Interviewer: The target is an Enterobacteriaceae Immunity MXAN-0049 protein domain-containing protein, possibly just one domain of it: MYYRVTETYDDDLYTDATVINMEDVMSFRVTIPQKLGNSFPLLHLKLDSDLRPNDYFKSGPFVIVSSKMKAILESFNAEYEFFDVVITSDKTTYPKGDYFFAHLLCAIDFINKKQSIYKPYDSNDAFIEKVEKLIINERTLHGSPVAMLKNCFENITIYQDKLVEKLIKESVLGIEYEKLTSEI

The starting design is a 63-residue minibinder: MSEEIKKLKELVDKGDNITEAELDAVLGVYGLTVDLKELEEGLSEDMKKYIKKLIEQLRKEAQ

Co-folded model of the target and the binder:
């Protein structure tokens, strides 16, 4: 069983951060599931408030996770690279080791196109623009704990139920979960 | 329909002469993904900078 995961969009509760060294990092292809490697530089973020950041949030194209969430992801052997981050606010610095850029390496074509409702991309039937109703072929995942939908412009990332259960049990903040339907 | 893609182009291309073919390549070849809520509420300046940089990199690799 799988869940779609998204960042919390509640205006009062979500983490809003800005990349302050974008010039150092923007030559990297951080939205594709390929290793970035040891040359990826230290990412620097600035918060818009002095409140502690969520355990999961996005800053531009970067997915950021706390050390707590990183440890959980690693315990399930989720296919990520993790890179160091420093986060600052006006009053507080969160040094390397508190938060990480989590770069997902797993993309799978898990969509059931016969049962899903989706909009194809104009120039390529193999490419999807957006998914209006997502039905998944769970067997294609082979028990993978985390995957993004391959060949889709809309960002669709899914987590296995056992991973979601652990994240909820450990009170990981900043994630919204939508339970998915598998093959009918 | 490419309404979301046209909206993305309008949000990013302010005088850079980005073509539809270049945007298609960034989306398809470089694997750019975007949350649809970002298109509705507006792209961050960091995301706009990132997309423009991918276009510049595509242009250099084509030379």
């Amino acid at each position: 069983m799988y869940y779609r995961v998204t960042e919390t969009y509640d205006d009062d509760l979500y983490t809003d951060a800005t990349v302050i060294n974008m010039e150092d990092v923007m030559s990297f292809r951080v939205t594709i599931p390929q290793k970035l490697g040891n040359s990826f530089p230290l990412l620097h973020l600035k918060l818009d408030s002095d409140l502690r950041p969520n355990d999961y949030f996005k800053s531009g194209p970067f997915v950021i996770v706390s050390s707590k969430m990183k440890a959980i992801l690693e315990s399930f052997n989720a296919e990520y690279e993790f890179f160091d981050v420093v986060i600052t606010s006006d009053k507080t610095t969160y040094p390397k080791g508190d938060y990480f850029f989590a770069h997902l390496l797993c993309a799978i074509d898990f969509i059931n196109k016969k049962q899903s409702i989706y909009k194809p991309y104009d120039s390529n039937d193999a490419f999807i623009e957006k998914v209006e109703k997502l039905i998944i072929n769970e067997r294609t995942l082979h028990g993978s704990p985390v995957a993004m939908l391959k060949n889709c412009f809309e960002n669709i990332t899914i987590y296995q139920d056992k991973l979601v259960e652990k994240l909820i049990k450990e009170s990981v903040l900043g994630i919204e979960y939508e339970k998915l339907t598998s093959e009918i | 329909m490419s309404e979301e893609i046209k909206k993305l182009k309008e949000l990013v291309d302010k005088g850079d002469n980005i073509t539809e073919a270049e945007l298609d390549a960034v989306l398809g070849v470089y694997g750019l993904t975007v949350d649809l809520k970002e298109l509705e509420e507006g792209l961050s300046e960091d995301m706009k900078k990132y997309i423009k940089k991918l276009i510049e990199q595509l242009r250099k690799e084509a030379q």

Where do they meet?

Designer: Largely along target loops. The binder's first three helices gather around the target's Tyr121 and Phe153, near Lys119, Glu129 and Lys130. Its fourth lies against the target's Met22, Met26, Val30 and Pro61. Every structure and binding verdict here comes from computation rather than experiment.

Interviewer: In your opinion, does the binder replacement p.Val34Phe push affinity up or down?

Designer: Neither direction, the prediction suggests. This binder loop residue hydrogen-bonds, backbone to backbone, with the target's Phe153 and Asn155. Phenylalanine keeps those bonds but loses valine's packing against Phe153, while binder Asp46 gains contact with target Met22. The start remains the running best.

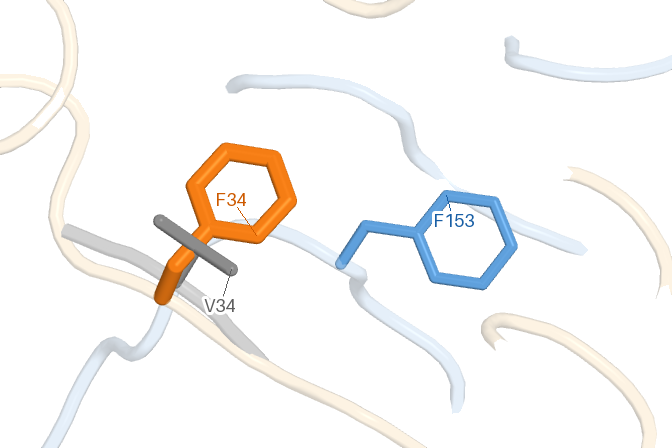
The p.Val34Phe replacement beside target Phe153, with the old side chain gray, the new one orange and target residues blue. Each close-up shows one of several predicted models, with close polar atoms joined by dashes; the description keeps to bonds found in a majority of the models.

Interviewer: Should p.Tyr50Met be avoided?

Designer: Yes, predicted binding drops sharply. From the binder's fourth helix, Tyr50 nestles among the target's Met22, Met26, Val30 and Pro61 and hydrogen-bonds to the backbone of Phe28 and Val30. The candidate cannot be placed reliably, plausibly because methionine has neither ring nor hydroxyl.

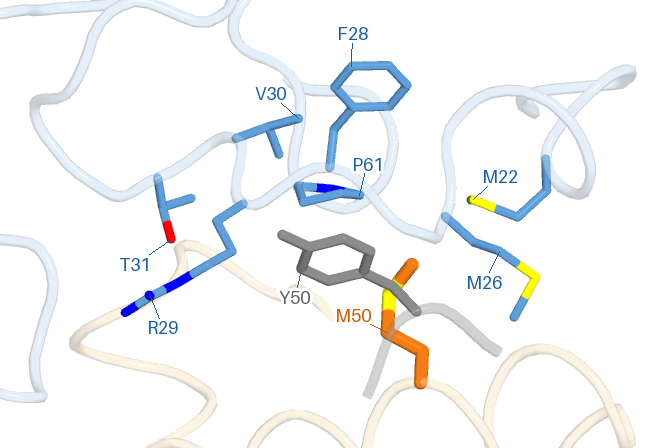
The p.Tyr50Met replacement among target Met22, Met26, Phe28, Val30 and Pro61.

Interviewer: Does p.Glu4Phe improve binding?

Designer: Yes, a predicted improvement, making it the running best. In the first helix, glutamate forms salt bridges with target Lys119 and Lys130 but sits near the like-charged Glu129. Phenylalanine rests against target Glu129 and Phe153 and makes a backbone hydrogen bond to Glu129, while binder Ser2 gains contact with target Tyr121. Added packing and less repulsion probably outweigh the lost bridges.

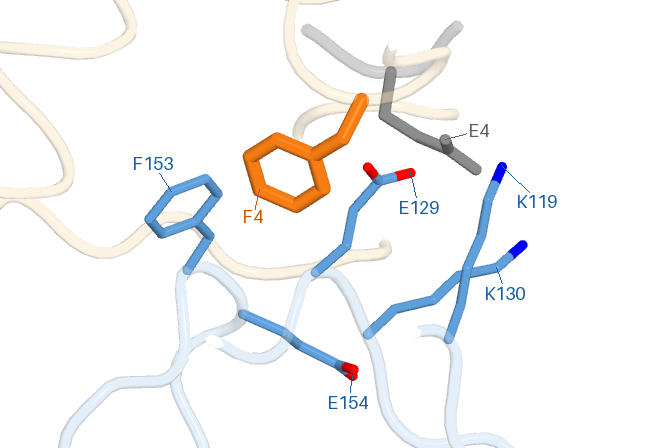
The p.Glu4Phe replacement with target Lys119, Glu129, Lys130 and Phe153.

Interviewer: Do p.Leu54Ala and p.Glu61Asp together move affinity up or down?

Designer: Far down in the model, with no dependable bound arrangement. In the fourth helix, Glu61 pairs with target Arg29, which aspartate may not reach. Binder Leu54 has no steady target contact but might support the fold. Neither replacement can be blamed alone.

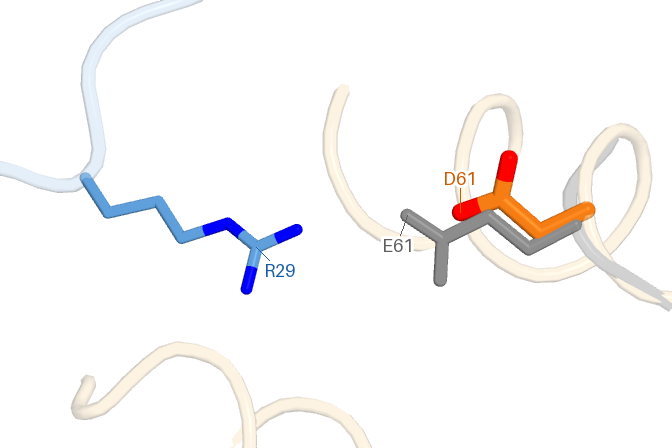
The p.Glu61Asp replacement near target Arg29, overlaid on the earlier pose.

Interviewer: Is p.Tyr30Phe one to avoid?

Designer: Yes, expected binding falls steeply, and the binder's placement becomes uncertain. Tyr30, in the second helix, leans on target Arg29. Phenylalanine removes only the hydroxyl, so that contact doesn't explain such a loss.

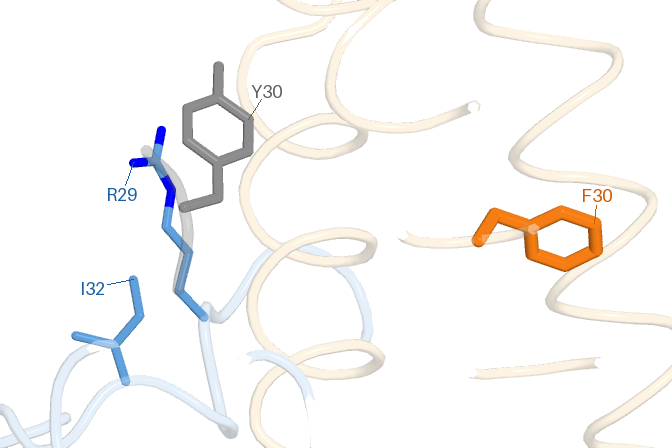
The p.Tyr30Phe replacement near target Arg29 and Ile32, overlaid on the earlier pose.

Interviewer: Does p.Ser2Leu represent an improvement?

Designer: No, a large predicted regression, without a trustworthy complex. The binder's Ser2 touches target Tyr121 and hydrogen-bonds to Glu129. Leucine's side chain cannot make that bond and may crowd the spot.

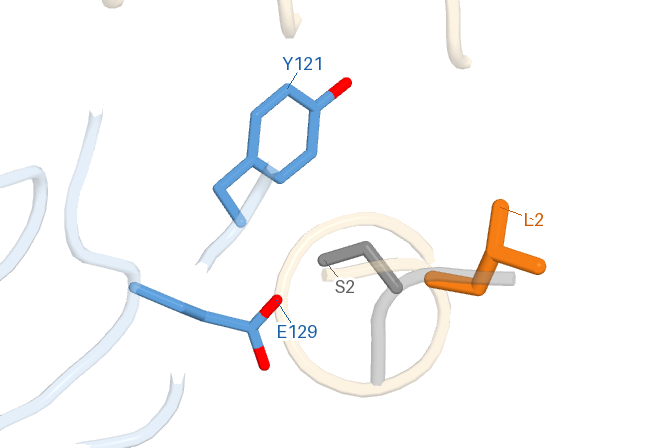
The p.Ser2Leu replacement near target Tyr121 and Glu129, overlaid on the earlier pose.

Interviewer: Which way does affinity go with p.Gly31Asp plus p.Tyr50Gln?

Designer: Steeply down, by prediction, and no clear docking emerges. The binder's Gly31 makes a backbone hydrogen bond to target Thr31, and aspartate might strain that loop. Glutamine lacks tyrosine's ring for packing against the target's methionines. Their effects can't be separated here.

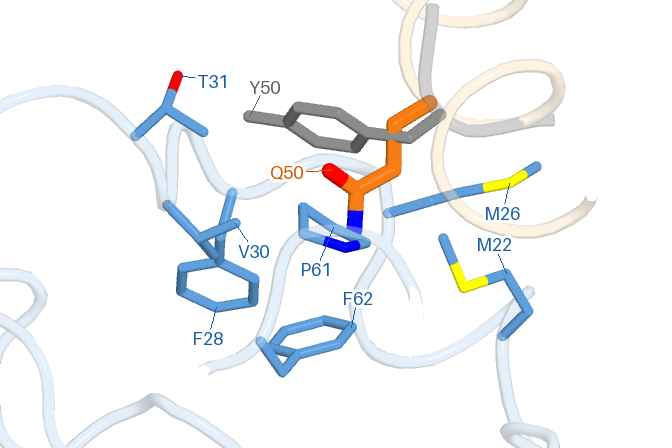
The p.Tyr50Gln replacement among target Met22, Met26, Val30 and Pro61, overlaid on the earlier pose.

Interviewer: Should p.Lys37Glu be avoided?

Designer: Yes, modelled binding is far weaker, with no settled position. Lys37, in the third helix, lies against target Tyr9. A shorter, negative side chain may suit that aromatic ring less well than a long, positive one.

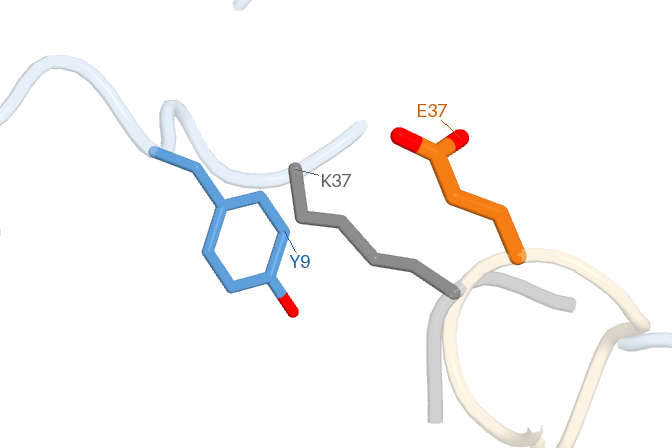
The p.Lys37Glu replacement near target Tyr9, overlaid on the earlier pose.

Interviewer: Is the p.Glu3His candidate an improvement?

Designer: No, a major computed regression, leaving the binding mode unresolved. Glu3, in the first helix, only grazes target Lys119 and Glu129, so the contacts offer little explanation.

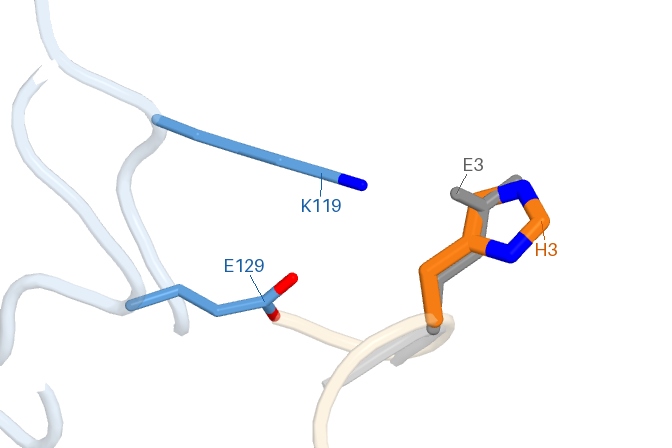
The p.Glu3His replacement near target Lys119 and Glu129, overlaid on the earlier pose.

Interviewer: What's your view of p.Val34Tyr: affinity up or down?

Designer: Predicted affinity goes far down. Valine's backbone bonds to target Phe153 and Asn155 give way to an uncertain arrangement. Phenylalanine is tolerated here in the starting design, so bulk alone seems insufficient as a reason. The hydroxyl may matter, or the binder's newer Phe4.

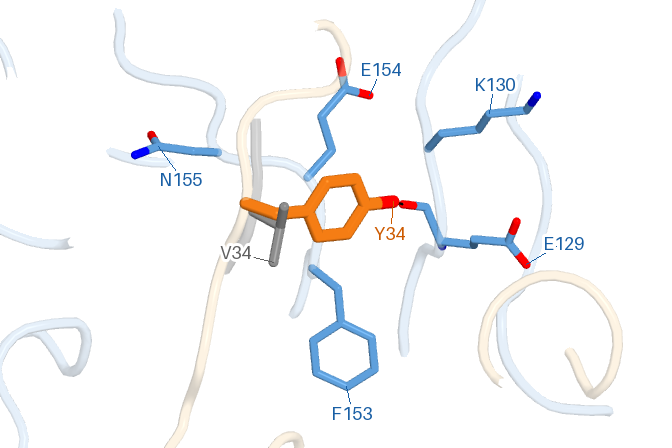
The p.Val34Tyr replacement with target Phe153, Glu154 and Asn155.

Interviewer: Is p.Asp24Glu one to avoid?

Designer: No, it boosts predicted binding and joins Phe4 in the running best. Both acids, from the second helix, touch and hydrogen-bond to target Tyr121, while binder Phe4 now loses its backbone bond to target Glu129. Longer reach may ease the geometry, but the contacts show no clear cause.

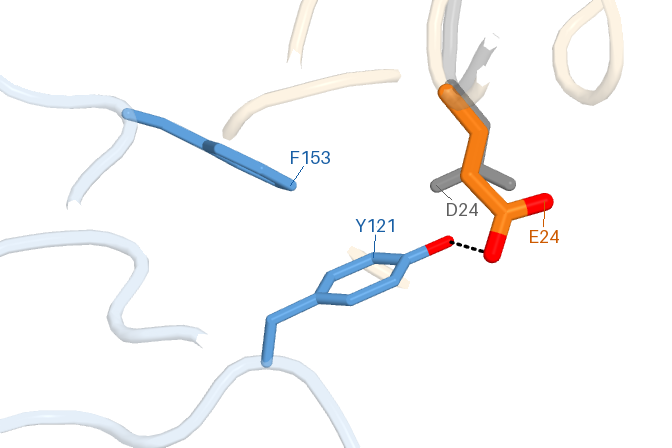
The p.Asp24Glu replacement with target Tyr121 and Phe153.

Interviewer: Does p.Lys53Phe improve binding?

Designer: No, computed binding is about the same, so lysine stays. Either side chain, on the fourth helix, rests against target Met26 and Ser27. Lysine's hydrocarbon stem may already supply the useful packing.

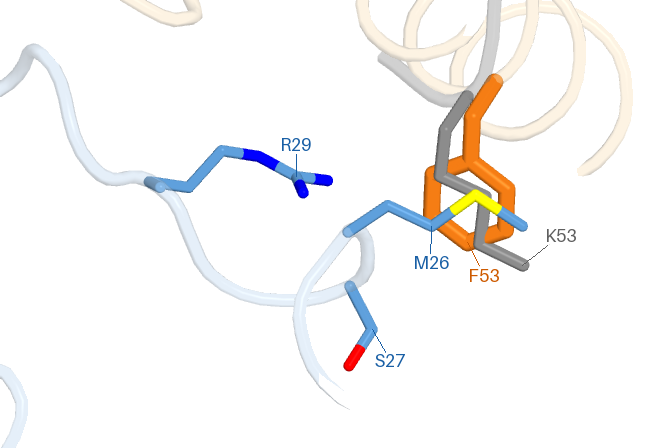
The p.Lys53Phe replacement with target Met26, Ser27 and Arg29.

Interviewer: Do p.Phe4Glu and p.Leu27Lys together raise or lower affinity?

Designer: They lower it greatly in the prediction, and no convincing complex forms. Binder Phe4 and Leu27 both cover target Phe153, so charges probably spoil a hydrophobic cluster. The starting design docks with Glu4, which casts suspicion on lysine without isolating its effect.

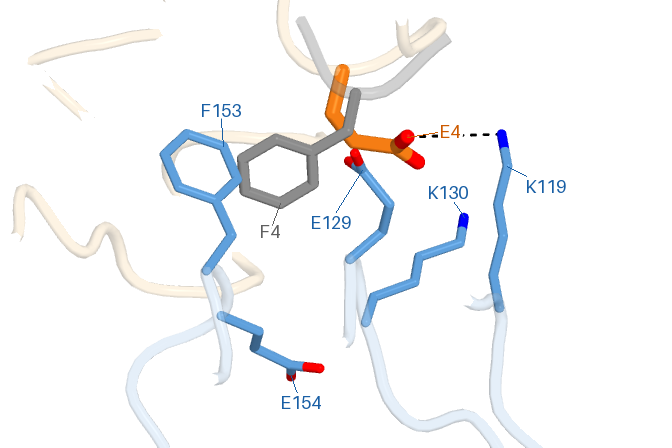
The p.Phe4Glu replacement with target Lys119, Glu129, Lys130 and Phe153.

Interviewer: Should p.Gly28Ile with p.Gln57Met be avoided?

Designer: No, expected binding rises, and both enter the running best. In the second helix, glycine hardly reaches target Phe127 and Phe153, whereas isoleucine presses against both rings. In the fourth, glutamine skims target Ser27 and Arg29, whereas methionine settles against Ser27. Better filling of the interface probably helps, though neither earns separate credit.

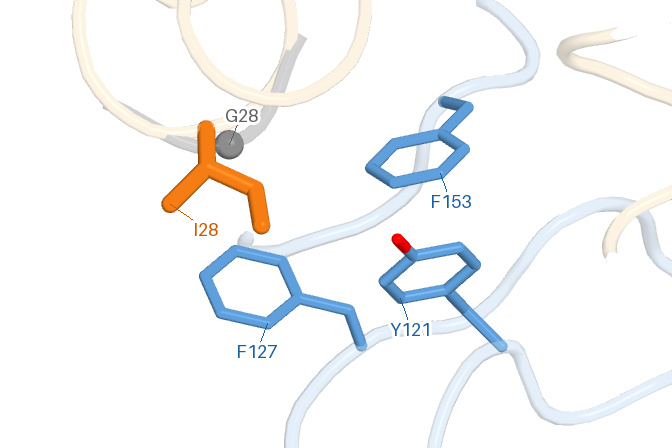
The p.Gly28Ile replacement with target Tyr121, Phe127 and Phe153.

Interviewer: Does p.Lys49Glu with p.Tyr50Ala represent an improvement?

Designer: No, a severe predicted regression, with no reliable placement. Binder Lys49 lies on target Met22, and alanine removes Tyr50's ring and hydroxyl from the same patch. That fits the other position 50 candidates, although the charge reversal may contribute.

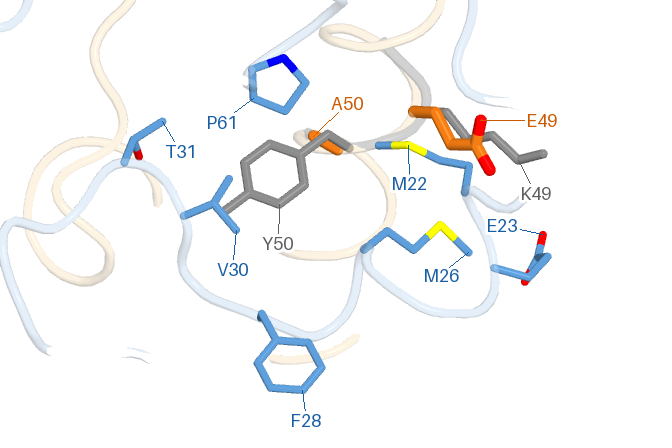
The p.Tyr50Ala and p.Lys49Glu replacements near target Met22, Glu23, Met26 and Val30, overlaid on the earlier pose.

Interviewer: Would you say p.Thr33Ile with p.Asp35Pro pushes affinity up or down?

Designer: Far down, as modelled. Isoleucine adds contacts with target Thr31 and Met148 but forfeits threonine's hydrogen bond to Asn155. Proline touches target Lys58 without aspartate's salt bridge. Extra packing apparently cannot repay those polar losses, and proline may also distort the binder's loop.

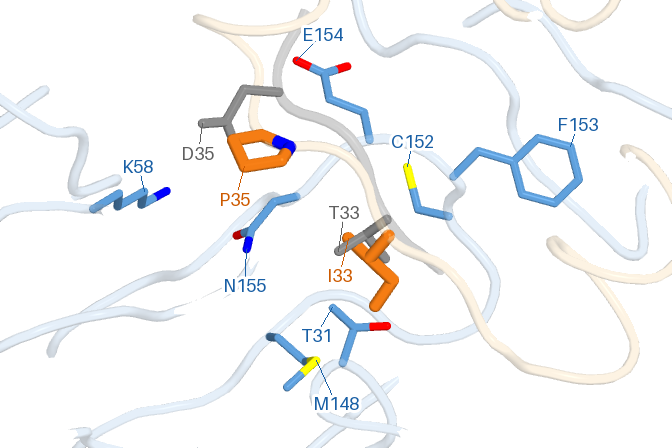
The p.Thr33Ile and p.Asp35Pro replacements with target Thr31, Lys58, Met148 and Asn155.

Interviewer: Which candidate is best overall?

Designer: The one carrying p.Glu4Phe, p.Asp24Glu, p.Gly28Ile and p.Gln57Met. Its interface is confidently modelled, and it is predicted to bind far better than the start: MSEFIKKLKELVDKGDNITEAELEAVLIVYGLTVDLKELEEGLSEDMKKYIKKLIEMLRKEAQ

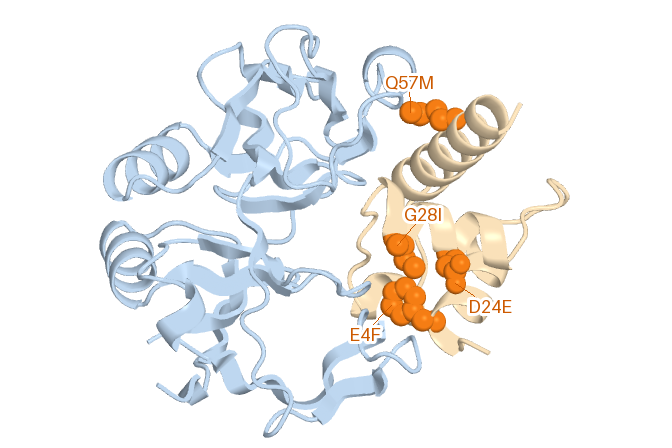
The whole final complex, target pale blue and binder pale orange, with side chains that differ from the start as orange spheres.

Interviewer: What does this target want from a binder?

Designer: The predictions favor hydrophobic binder residues, Phe4, Leu27 and Ile28, around target Phe153, with binder Glu24 hydrogen-bonding to target Tyr121. At the target's methionine patch they favor binder Tyr50, offering both ring and hydroxyl. Nearby, binder position 53 accepts lysine or phenylalanine, and Met57 is favored at least alongside Ile28.

They also favor preserving the binder's loop: backbone bonds from Gly31 and Val34, a polar Thr33 facing target Asn155, and an acidic Asp35 facing target Lys58. They argue against charges near target Phe153 and, on the binder, against replacing Tyr50, leucine at 2, tyrosine at 34 and glutamate at 37. Binder Glu3, Tyr30 and the Leu54 and Glu61 pair look best left alone, since modest target contact doesn't guarantee that a position is free to change.